# Nanobody design against a YraN family protein

The target is a YraN family protein from Candidatus Paracaedibacteraceae bacterium 'Lake Konstanz'.

Target sequence: MQGESVALAFLNLHGYHILAKRYRTPYGEIDIIARYETMIVCVEVKTRSTLNASLHAIQVRQQERIMNAYLHFIQSFPDYANDAVRFDVIVCAPNSKPLHIKNAFEANHD

Starting nanobody, numbered sequentially along the chain: QVQLQESGGGLVQPGGSLRLSCAASGTIFSLNVMGWYRQAPGKERELVASISVKDITSYAESVEGRFTISRDNVKNTLYLQMNSLKPEDTAMYYCRDVIRNSWGQGTQVTVSS

Computed backbone of the complex, before any changes:
């Protein structure tokens, strides 16, 4: 019922192909890894009481962990190593459609 | 935007060494995830080595123990030290800012007797 299952259904509905769920490594983890066309999309799922854009922020340390896990993923699955990558957030709240925030890490890289 | 320039390639005999450099501009290098890739004639480009924001490194099996990726965050320069070179290492080598999907122009490494 909860956030991760909702996020997976949402992604499938919108043309994403799920590659991995709960991808864990010694240096980090990613909730969902998906492919959209030729792009790899790493998704962090947040469950909140309301859908507010200010609730999607990811702390710098968590962003670093997600990026570390992504590197582990492309080393383990070389077929994806040349693809572009995007880091997204999906915010889930009860009785609401998910909020999909694309490129959620841009503030830290600008 | 990130601009990347590789250098240090060349012709070397089997068993030799080379150090590749990749100078970056337009970003603070310490917050980047960087990779070295290579492409031999007729083959797909492959990831050779990567380095994370916290300097966690990973290597392709074919180069592990022989190649070392590192970076100098003061100079915004990524390095690939290549030791015990083999003819199979002959390729065009590219550096990449992985997150921004920015590629250098490449530097040729040729290992032949």
């Amino acid at each position: 019922m909860q956030g991760e299952s909702v996020a997976l259904a949402f992604l499938n509905l919108h043309g994403y192909h799920i590659l991995a769920k709960r991808y864990r490594t010694p240096y980090g983890e990613i909730d969902i890894i998906a492919r959209y066309e030729t792009m790899i999309v790493c998704v962090e799922v947040k469950t909140r009481s309301t859908l507010n854009a200010s609730l999607h922020a990811i702390q710098v340390r968590q962003q670093e962990r997600i990026m570390n896990a992504y590197l582990h993923f492309i080393q383990s699955f070389p077929d994806y190593a040349n693809d572009a990558v995007r880091f997204d957030v999906i915010v889930c709240a009860p009785n609401s459609k998910p909020l999909h925030i694309k490129n959620a890490f841009e503030a830290n890289h600008d | 935007q990130v601009q990347l320039q590789e250098s240090g390639g060349g012709l070397v005999q089997p068993g030799g060494s080379l150090r590749l450099s990749c100078a970056a501009s337009g970003t603070i290098f310490s917050l980047n995830v960087m990779g070295w890739y290579r492409q031999a004639p007729g083959k797909e480009r492959e990831l050779v080595a990567s380095i994370s924001v916290k300097d966690i490194t990973s290597y392709a099996e074919s180069v592990e123990g022989r190649f070392t990726i590192s970076r100098d965050n003061v100079k915004n320069t990524l390095y690939l030290q290549m030791n015990s070179l083999k003819p199979e290492d002959t390729a065009m080598y590219y550096c990449r800012d992985v997150i921004r999907n920015s590629w250098g122009q490449g530097t040729q490494v040729t290992v032949s007797s």

All structures and binding outcomes here are computed predictions, and none comes from an experiment.

## Step 1: K54R+I56E

Both replacements fall in the binder's CDR2, where K54 forms a salt bridge with target E64 and I56 rests against target Y27. K54R+I56E is predicted to destabilize the complex, so the starting design remains the incumbent.

R54 keeps the salt bridge but sits near the like charge of target R61. E56 still meets Y27, while binder S52 loses its hydrogen bond to target N68. Repulsion, the lost bond or a charge in place of a hydrophobic contact could each contribute.

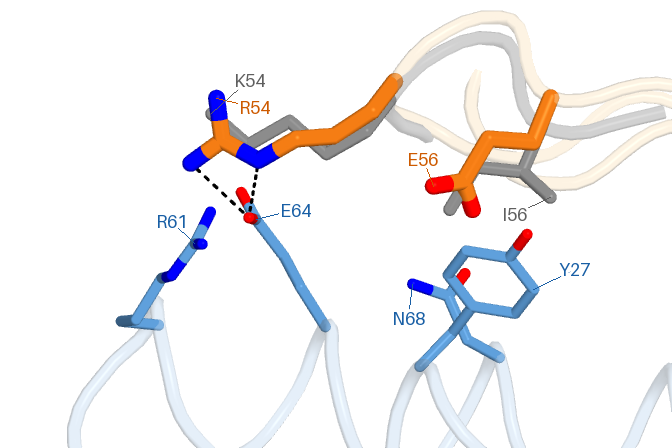
K54R+I56E near target Y27, R61, E64 and N68, with old side chains in gray, new ones in orange and target residues in blue. Each close-up shows one of several predicted models, with close polar atoms joined by dashes; the discussion ignores those that don't recur across predictions.

## Step 2: V33I+I56F

V33I+I56F enlarges two hydrophobic side chains: V33 in CDR1, which lies against target helix residues M67 and L71, and I56, beside target Y27. The predicted effect is positive, and this variant becomes the incumbent.

I33 keeps its partners and adds target Y70, while F56 spans target Y27, N68 and L71. Binder S58 trades packing for a hydrogen bond with target Q75, and binder R96 gains one to the backbone of target N82, though binder I99 leaves M67. Fuller coverage of the helix probably explains the gain, which cannot be assigned to either replacement alone.

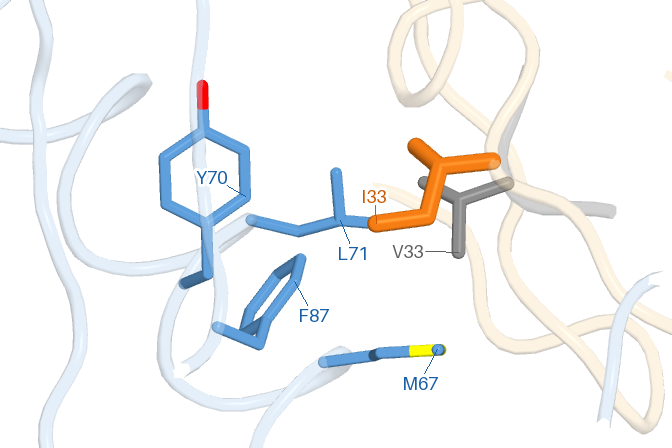
V33I with target M67, Y70, L71 and F87.

## Step 3: K54T+R96W

Binder K54 pairs with target E64, and R96 in CDR3 hydrogen-bonds to the target backbone at A81, N82 and D83. K54T+R96W is predicted to destabilize the complex severely and is dropped.

No reliable binding arrangement emerges. Tryptophan cannot reproduce arginine's spread of hydrogen-bond donors, a plausible cause, although the threonine may also matter.

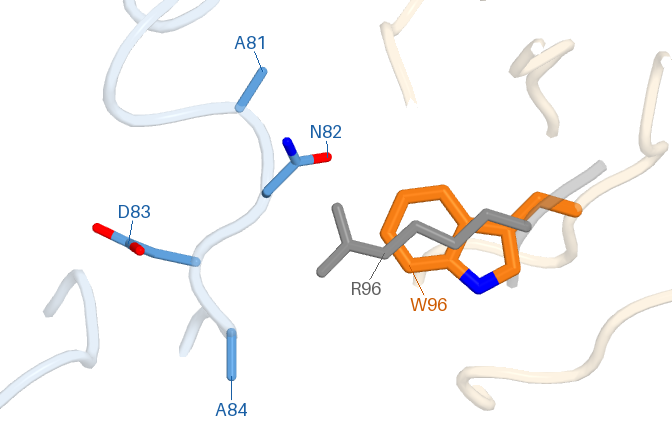
R96W beside target A81, N82, D83 and A84.

## Step 4: Y59F+R96M

Y59F+R96M removes the hydroxyl from CDR2 residue Y59, whose backbone bonds to target Q75, and exchanges the arginine that holds the target backbone from A81 to D83. The predicted effect is strongly negative, and the incumbent stands.

The binder's placement becomes uncertain. Methionine is long and flexible, but its side chain donates no hydrogen bonds. Together with step 3, this suggests that R96 matters, though neither step changes it alone.

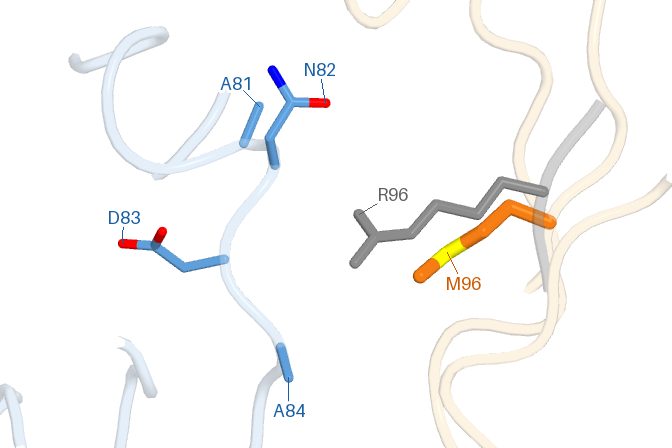
R96M and the target stretch from A81 to A84.

## Step 5: V53G

V53G strips away a CDR2 side chain that leans on target E64. Predicted stability is essentially unchanged, and the incumbent keeps its valine.

G53 makes no lasting target contact. Also gone are the salt bridge from binder K54 to E64, a hydrogen bond from binder R45 to target N82, and the contact of binder V98 with target Y70. These interactions appear to add little on balance.

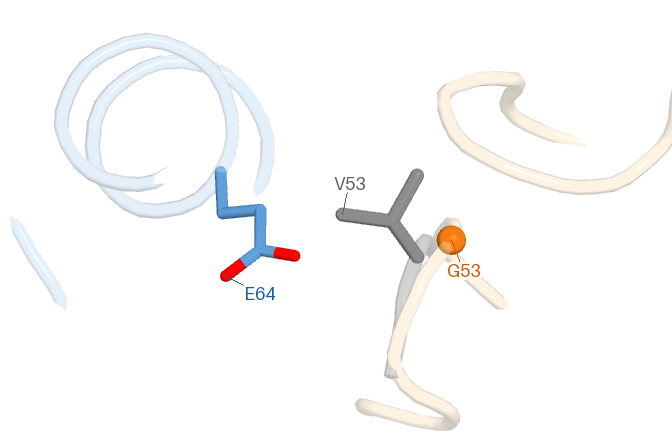
V53G next to target E64.

## Step 6: S50Y

The small S50 of CDR2 sits against target L71, and S50Y puts an aromatic ring there. This replacement is predicted to destabilize the complex greatly and is not kept.

Y50 contacts L71 without finding another partner. Binder R45 and R96 each lose a hydrogen bond to target N82, and binder K54 loses its salt bridge. The ring probably needs more room than the site offers and shifts the surrounding interface.

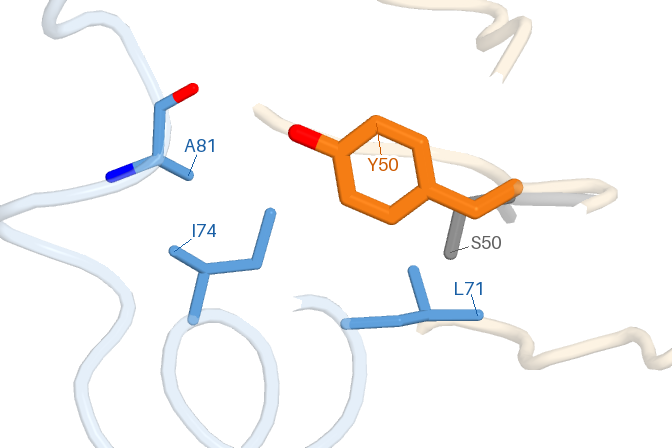
S50Y with target L71, I74 and A81.

## Step 7: L31N

L31N makes a CDR1 position polar where leucine only grazes target N108 and D110. The predicted effect is neutral, leaving the incumbent in place.

N31 has just a faint contact with target M67. Neither side chain engages the target much, which likely explains the indifference.

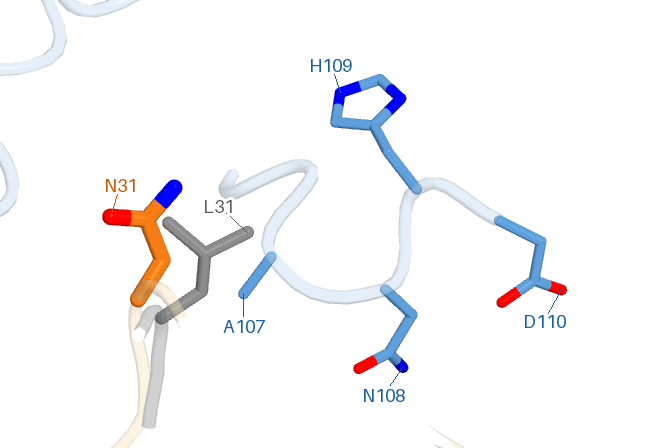
L31N near target A107, N108, H109 and D110.

## Step 8: F56Y

F56Y adds a hydroxyl to the CDR2 ring that covers target Y27, N68 and L71. The complex is predicted to be about as stable as before, so F56 stays.

Y56 covers the same residues, although binder K54 loses its salt bridge and binder R96 its bond to target N82. The shared ring seems to do the work, with no net benefit from the hydroxyl.

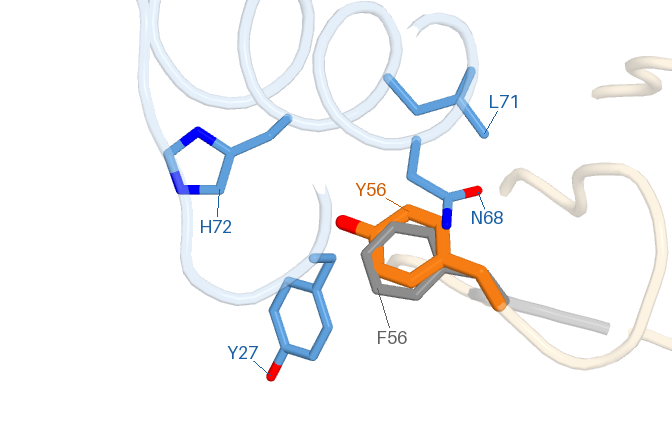
F56Y among target Y27, N68, L71 and H72.

## Step 9: S50R+Y59F

In CDR2, S50 touches target L71 and the backbone of Y59 bonds to target Q75. For S50R+Y59F the predicted effect is sharply negative, and neither replacement is carried forward.

The variant cannot be placed on the target with confidence. A long, charged residue beside L71 would fit the crowding inferred in step 6. However, Y59F now appears in two strongly unfavorable pairs and cannot be assumed harmless.

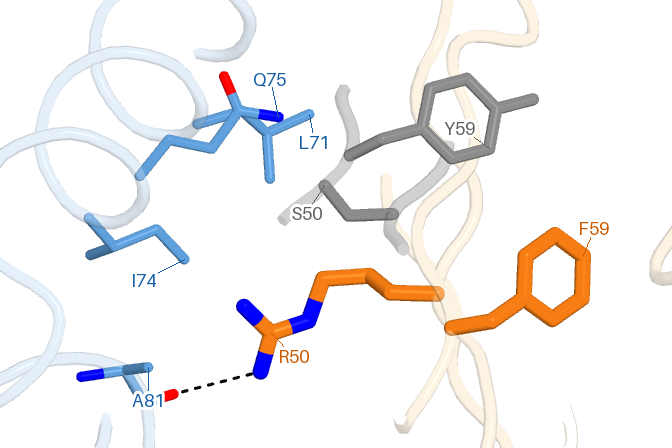
S50R+Y59F with target L71, I74, Q75 and A81.

## Step 10: L31T+R100F

L31T+R100F alters two binder residues near the target's C-terminal end: L31 brushes target N108 and D110, and R100 in CDR3 brushes target H109. The pair is predicted to destabilize the complex, and the incumbent is retained.

T31 lightly meets target M67, and F100 has no consistent partner. Such marginal contacts do not explain the decline.

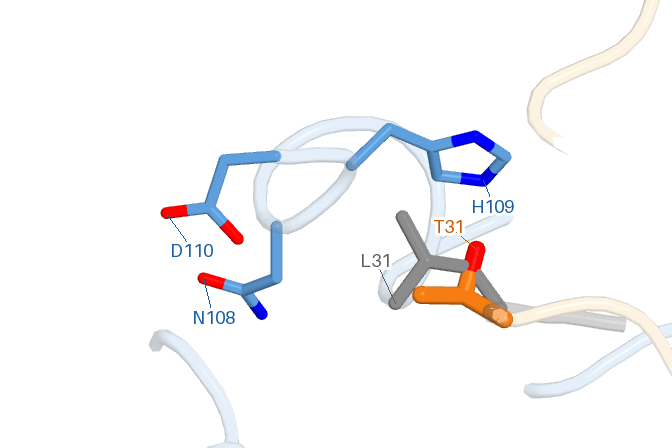
L31T beside target N108, H109 and D110.

## Step 11: I51F+S52Y

I51F+S52Y introduces adjacent rings into CDR2, where I51 scarcely reaches target L71 and S52 hydrogen-bonds to target N68. A large destabilization is predicted, so the pair is discarded.

There is no dependable model of the new contacts. Tyrosine may be too large for serine's place against the helix, or phenylalanine may disturb the nanobody's own packing beneath the loop.

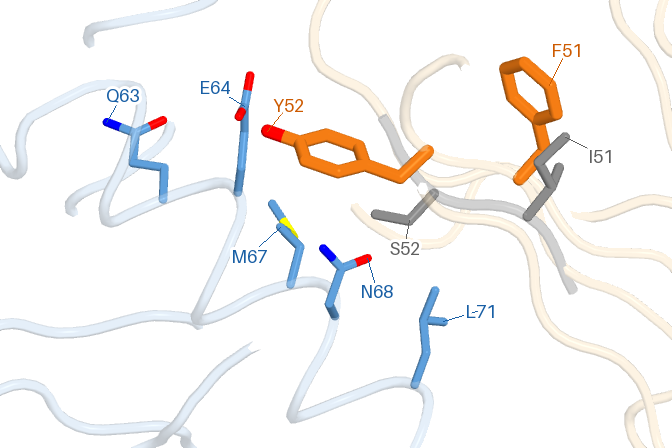
I51F+S52Y facing target Q63, E64, M67, N68 and L71.

## Step 12: S58V

S58 in CDR2 hydrogen-bonds to target Q75, and S58V gives it a branched, nonpolar side chain. The replacement is predicted to stabilize the complex and joins the incumbent.

V58 nestles against both L71 and Q75 of the target, while binder V98 loosens from target Y70. Extending the hydrophobic cover over L71 is apparently worth more than a hydrogen bond for which water can compete.

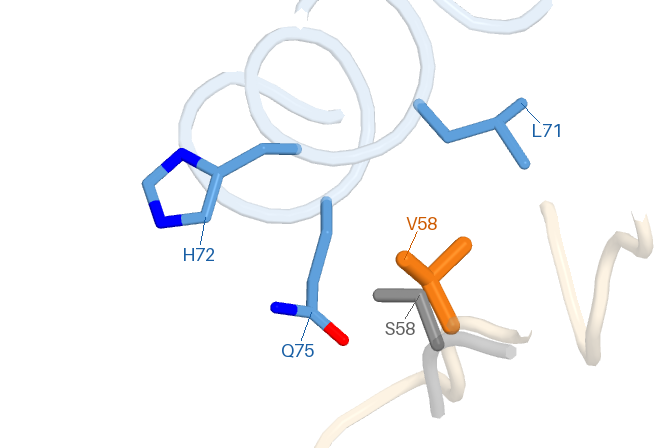
S58V with target L71, H72 and Q75.

## Step 13: F29R+K54S

F29 in CDR1 has no persistent target contact, whereas binder K54 lies along target E64 and pairs with its charge. F29R+K54S makes no appreciable predicted difference and is not adopted.

R29 skims target H109 and D110, and S54 hydrogen-bonds to target N68. These contacts may offset the lost salt bridge, or the bridge may be worth little, as steps 5 and 8 suggest.

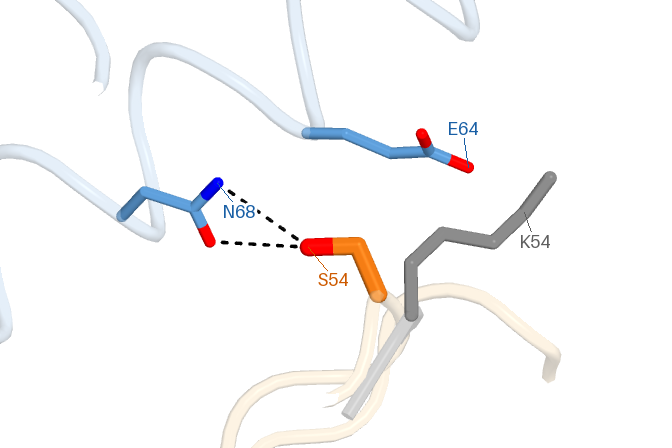
K54S near target E64 and N68.

## Step 14: R100I

R100I removes a positive charge from CDR3, at a residue in glancing contact with target H109. Predicted stability holds about level, and the incumbent is unchanged.

I100 finds no regular partner, and binder K54 loses its salt bridge to target E64. Position 100 seems too peripheral for a hydrophobic side chain to gain anything.

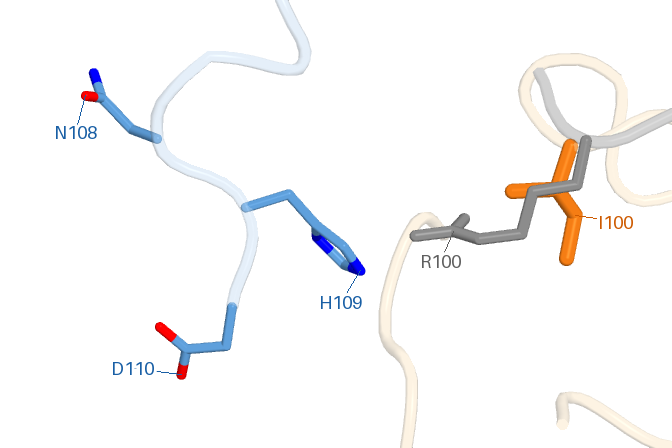
R100I alongside target N108, H109 and D110.

## Step 15: S52Q+F56K

Binder S52 bonds to target N68 and touches target L71, while binder F56 covers both of those and target Y27. S52Q+F56K has a strongly negative predicted effect and is set aside.

The prediction settles on no trustworthy arrangement. Lysine would substitute a flexible, charged chain for the broad ring, and glutamine may crowd position 52, as suspected for tyrosine. Their contributions cannot be separated.

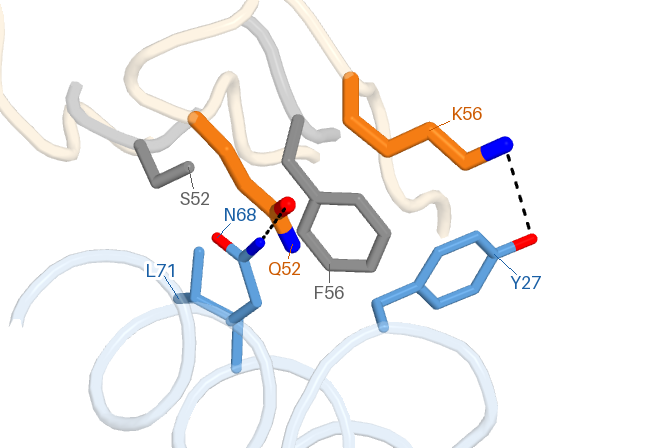
S52Q+F56K with target Y27, N68 and L71.

## Step 16: R100K

R100K keeps the charge but changes the shape of the CDR3 residue that just reaches target H109. It is predicted neither to stabilize nor to destabilize the complex noticeably, so R100 remains.

K100 forms no sustained contact. With arginine, lysine and isoleucine faring alike, charge here appears unimportant.

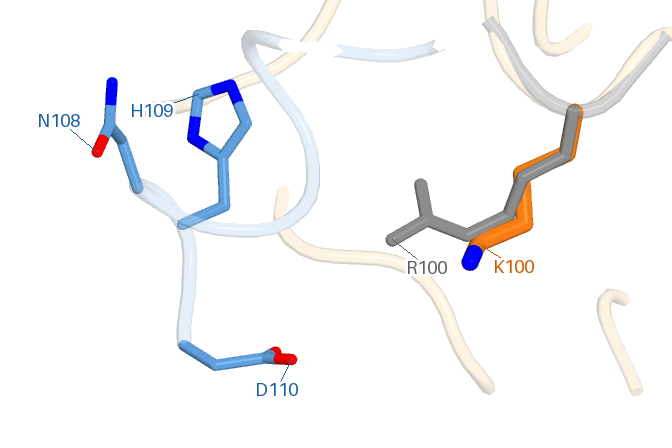
R100K near target N108, H109 and D110.

## Step 17: N32L+V98P

N32 in CDR1 has no steady partner, and V98 in CDR3 only brushes target Y70 and V85. N32L+V98P is predicted to stabilize the complex, making this variant the incumbent.

L32 reaches target F105. P98 rests on target strand residue V85, and their backbones form a hydrogen bond. Binder I33 adds target F87, while binder S50 and V53 lose their packing against target L71 and E64, respectively. Leucine may extend the hydrophobic patch and proline may hold CDR3 in a shape suited to the strand, but neither is tested alone.

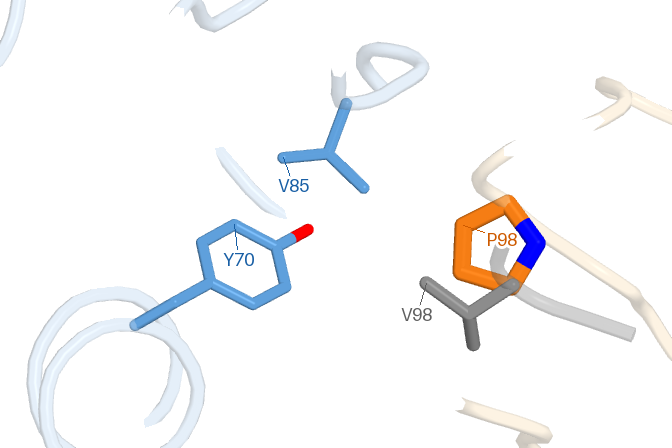
V98P with target Y70 and V85.

## Step 18: L32F+P98D

L32F+P98D changes the same binder positions, with L32 now against target F105 and P98 bonded to and resting on target V85. The predicted effect is heavily negative, and the incumbent stays.

The bound geometry is too uncertain to assign contacts. Aspartate would release proline's restraint and bring a charge to a nonpolar surface, while phenylalanine might overfill the space beside F105.

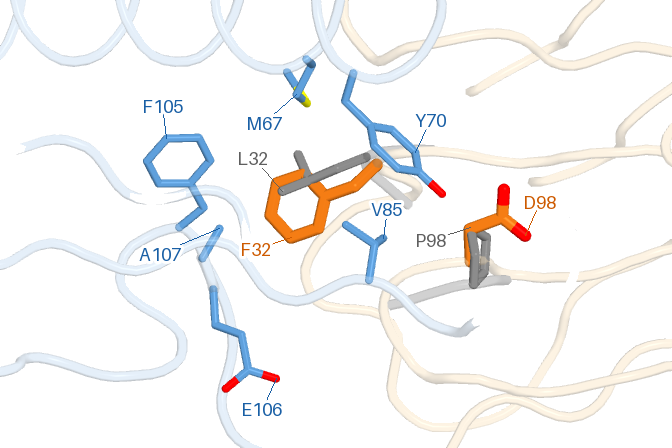
L32F+P98D laid onto the earlier design's pose, with target M67, Y70, V85 and F105.

## Step 19: V58H+N101V

Binder V58 contacts target L71 and Q75, and N101 in CDR3 lies against target A84. V58H+N101V is predicted to destabilize the complex substantially and is not retained.

No convincing placement is found. Histidine may be too bulky and polar for valine's site, or the branched V101 may distort CDR3.

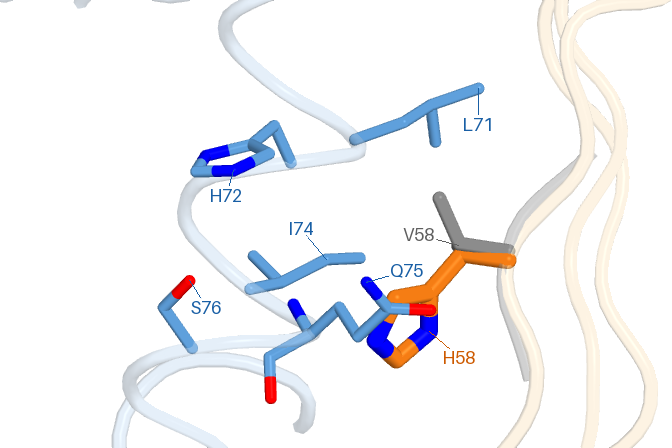
V58H superimposed on the earlier design's pose, near target L71, H72, I74 and Q75.

## The final design

The best design is the incumbent from step 17, which carries N32L+V33I+I56F+S58V+V98P. Its complex is predicted to be far more stable than that of the starting nanobody, and its interface is modelled with confidence.

Final sequence: QVQLQESGGGLVQPGGSLRLSCAASGTIFSLLIMGWYRQAPGKERELVASISVKDFTVYAESVEGRFTISRDNVKNTLYLQMNSLKPEDTAMYYCRDPIRNSWGQGTQVTVSS

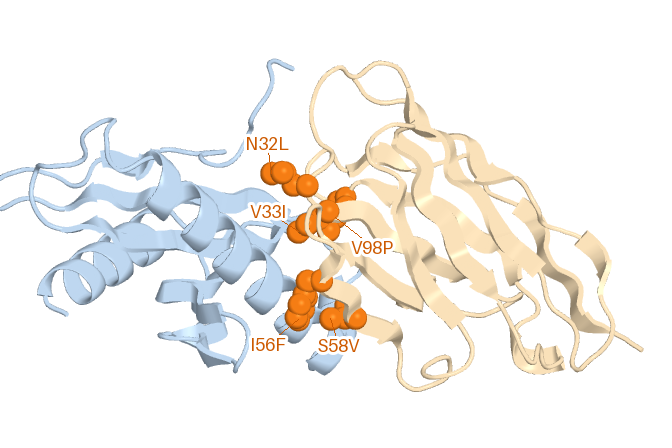
The whole final complex, with the target in pale blue, the binder in pale orange and side chains that differ from the start as orange spheres.

## What this target wants from a binder

The predictions favor closely fitted hydrophobic coverage of the target helix at M67, Y70 and L71, continuing onto target V85, F87 and F105. On the binder, that means aliphatic side chains at 32, 33, 58 and 99, a phenylalanine or tyrosine ring at 56, and proline at 98 against the target strand. Of the retained replacements, only S58V shows its predicted benefit in isolation.

The favored polar contacts center on the target backbone from A81 to D83, held by binder R96 with framework residues Y37 and R45. Nearby, binder L47 covers target I74 and A81, binder N101 meets target A84, and the backbone of binder Y59 bonds to target Q75.

The predictions argue against bulk at binder position 50. On the weaker evidence of paired replacements, they also disfavor enlarging 52, placing a charge at 56 or 98, and giving up R96 or Y59. The replacements tried at binder positions 29, 31, 53, 54 and 100 bring no predicted gain, and the salt bridge to target E64 appears dispensable.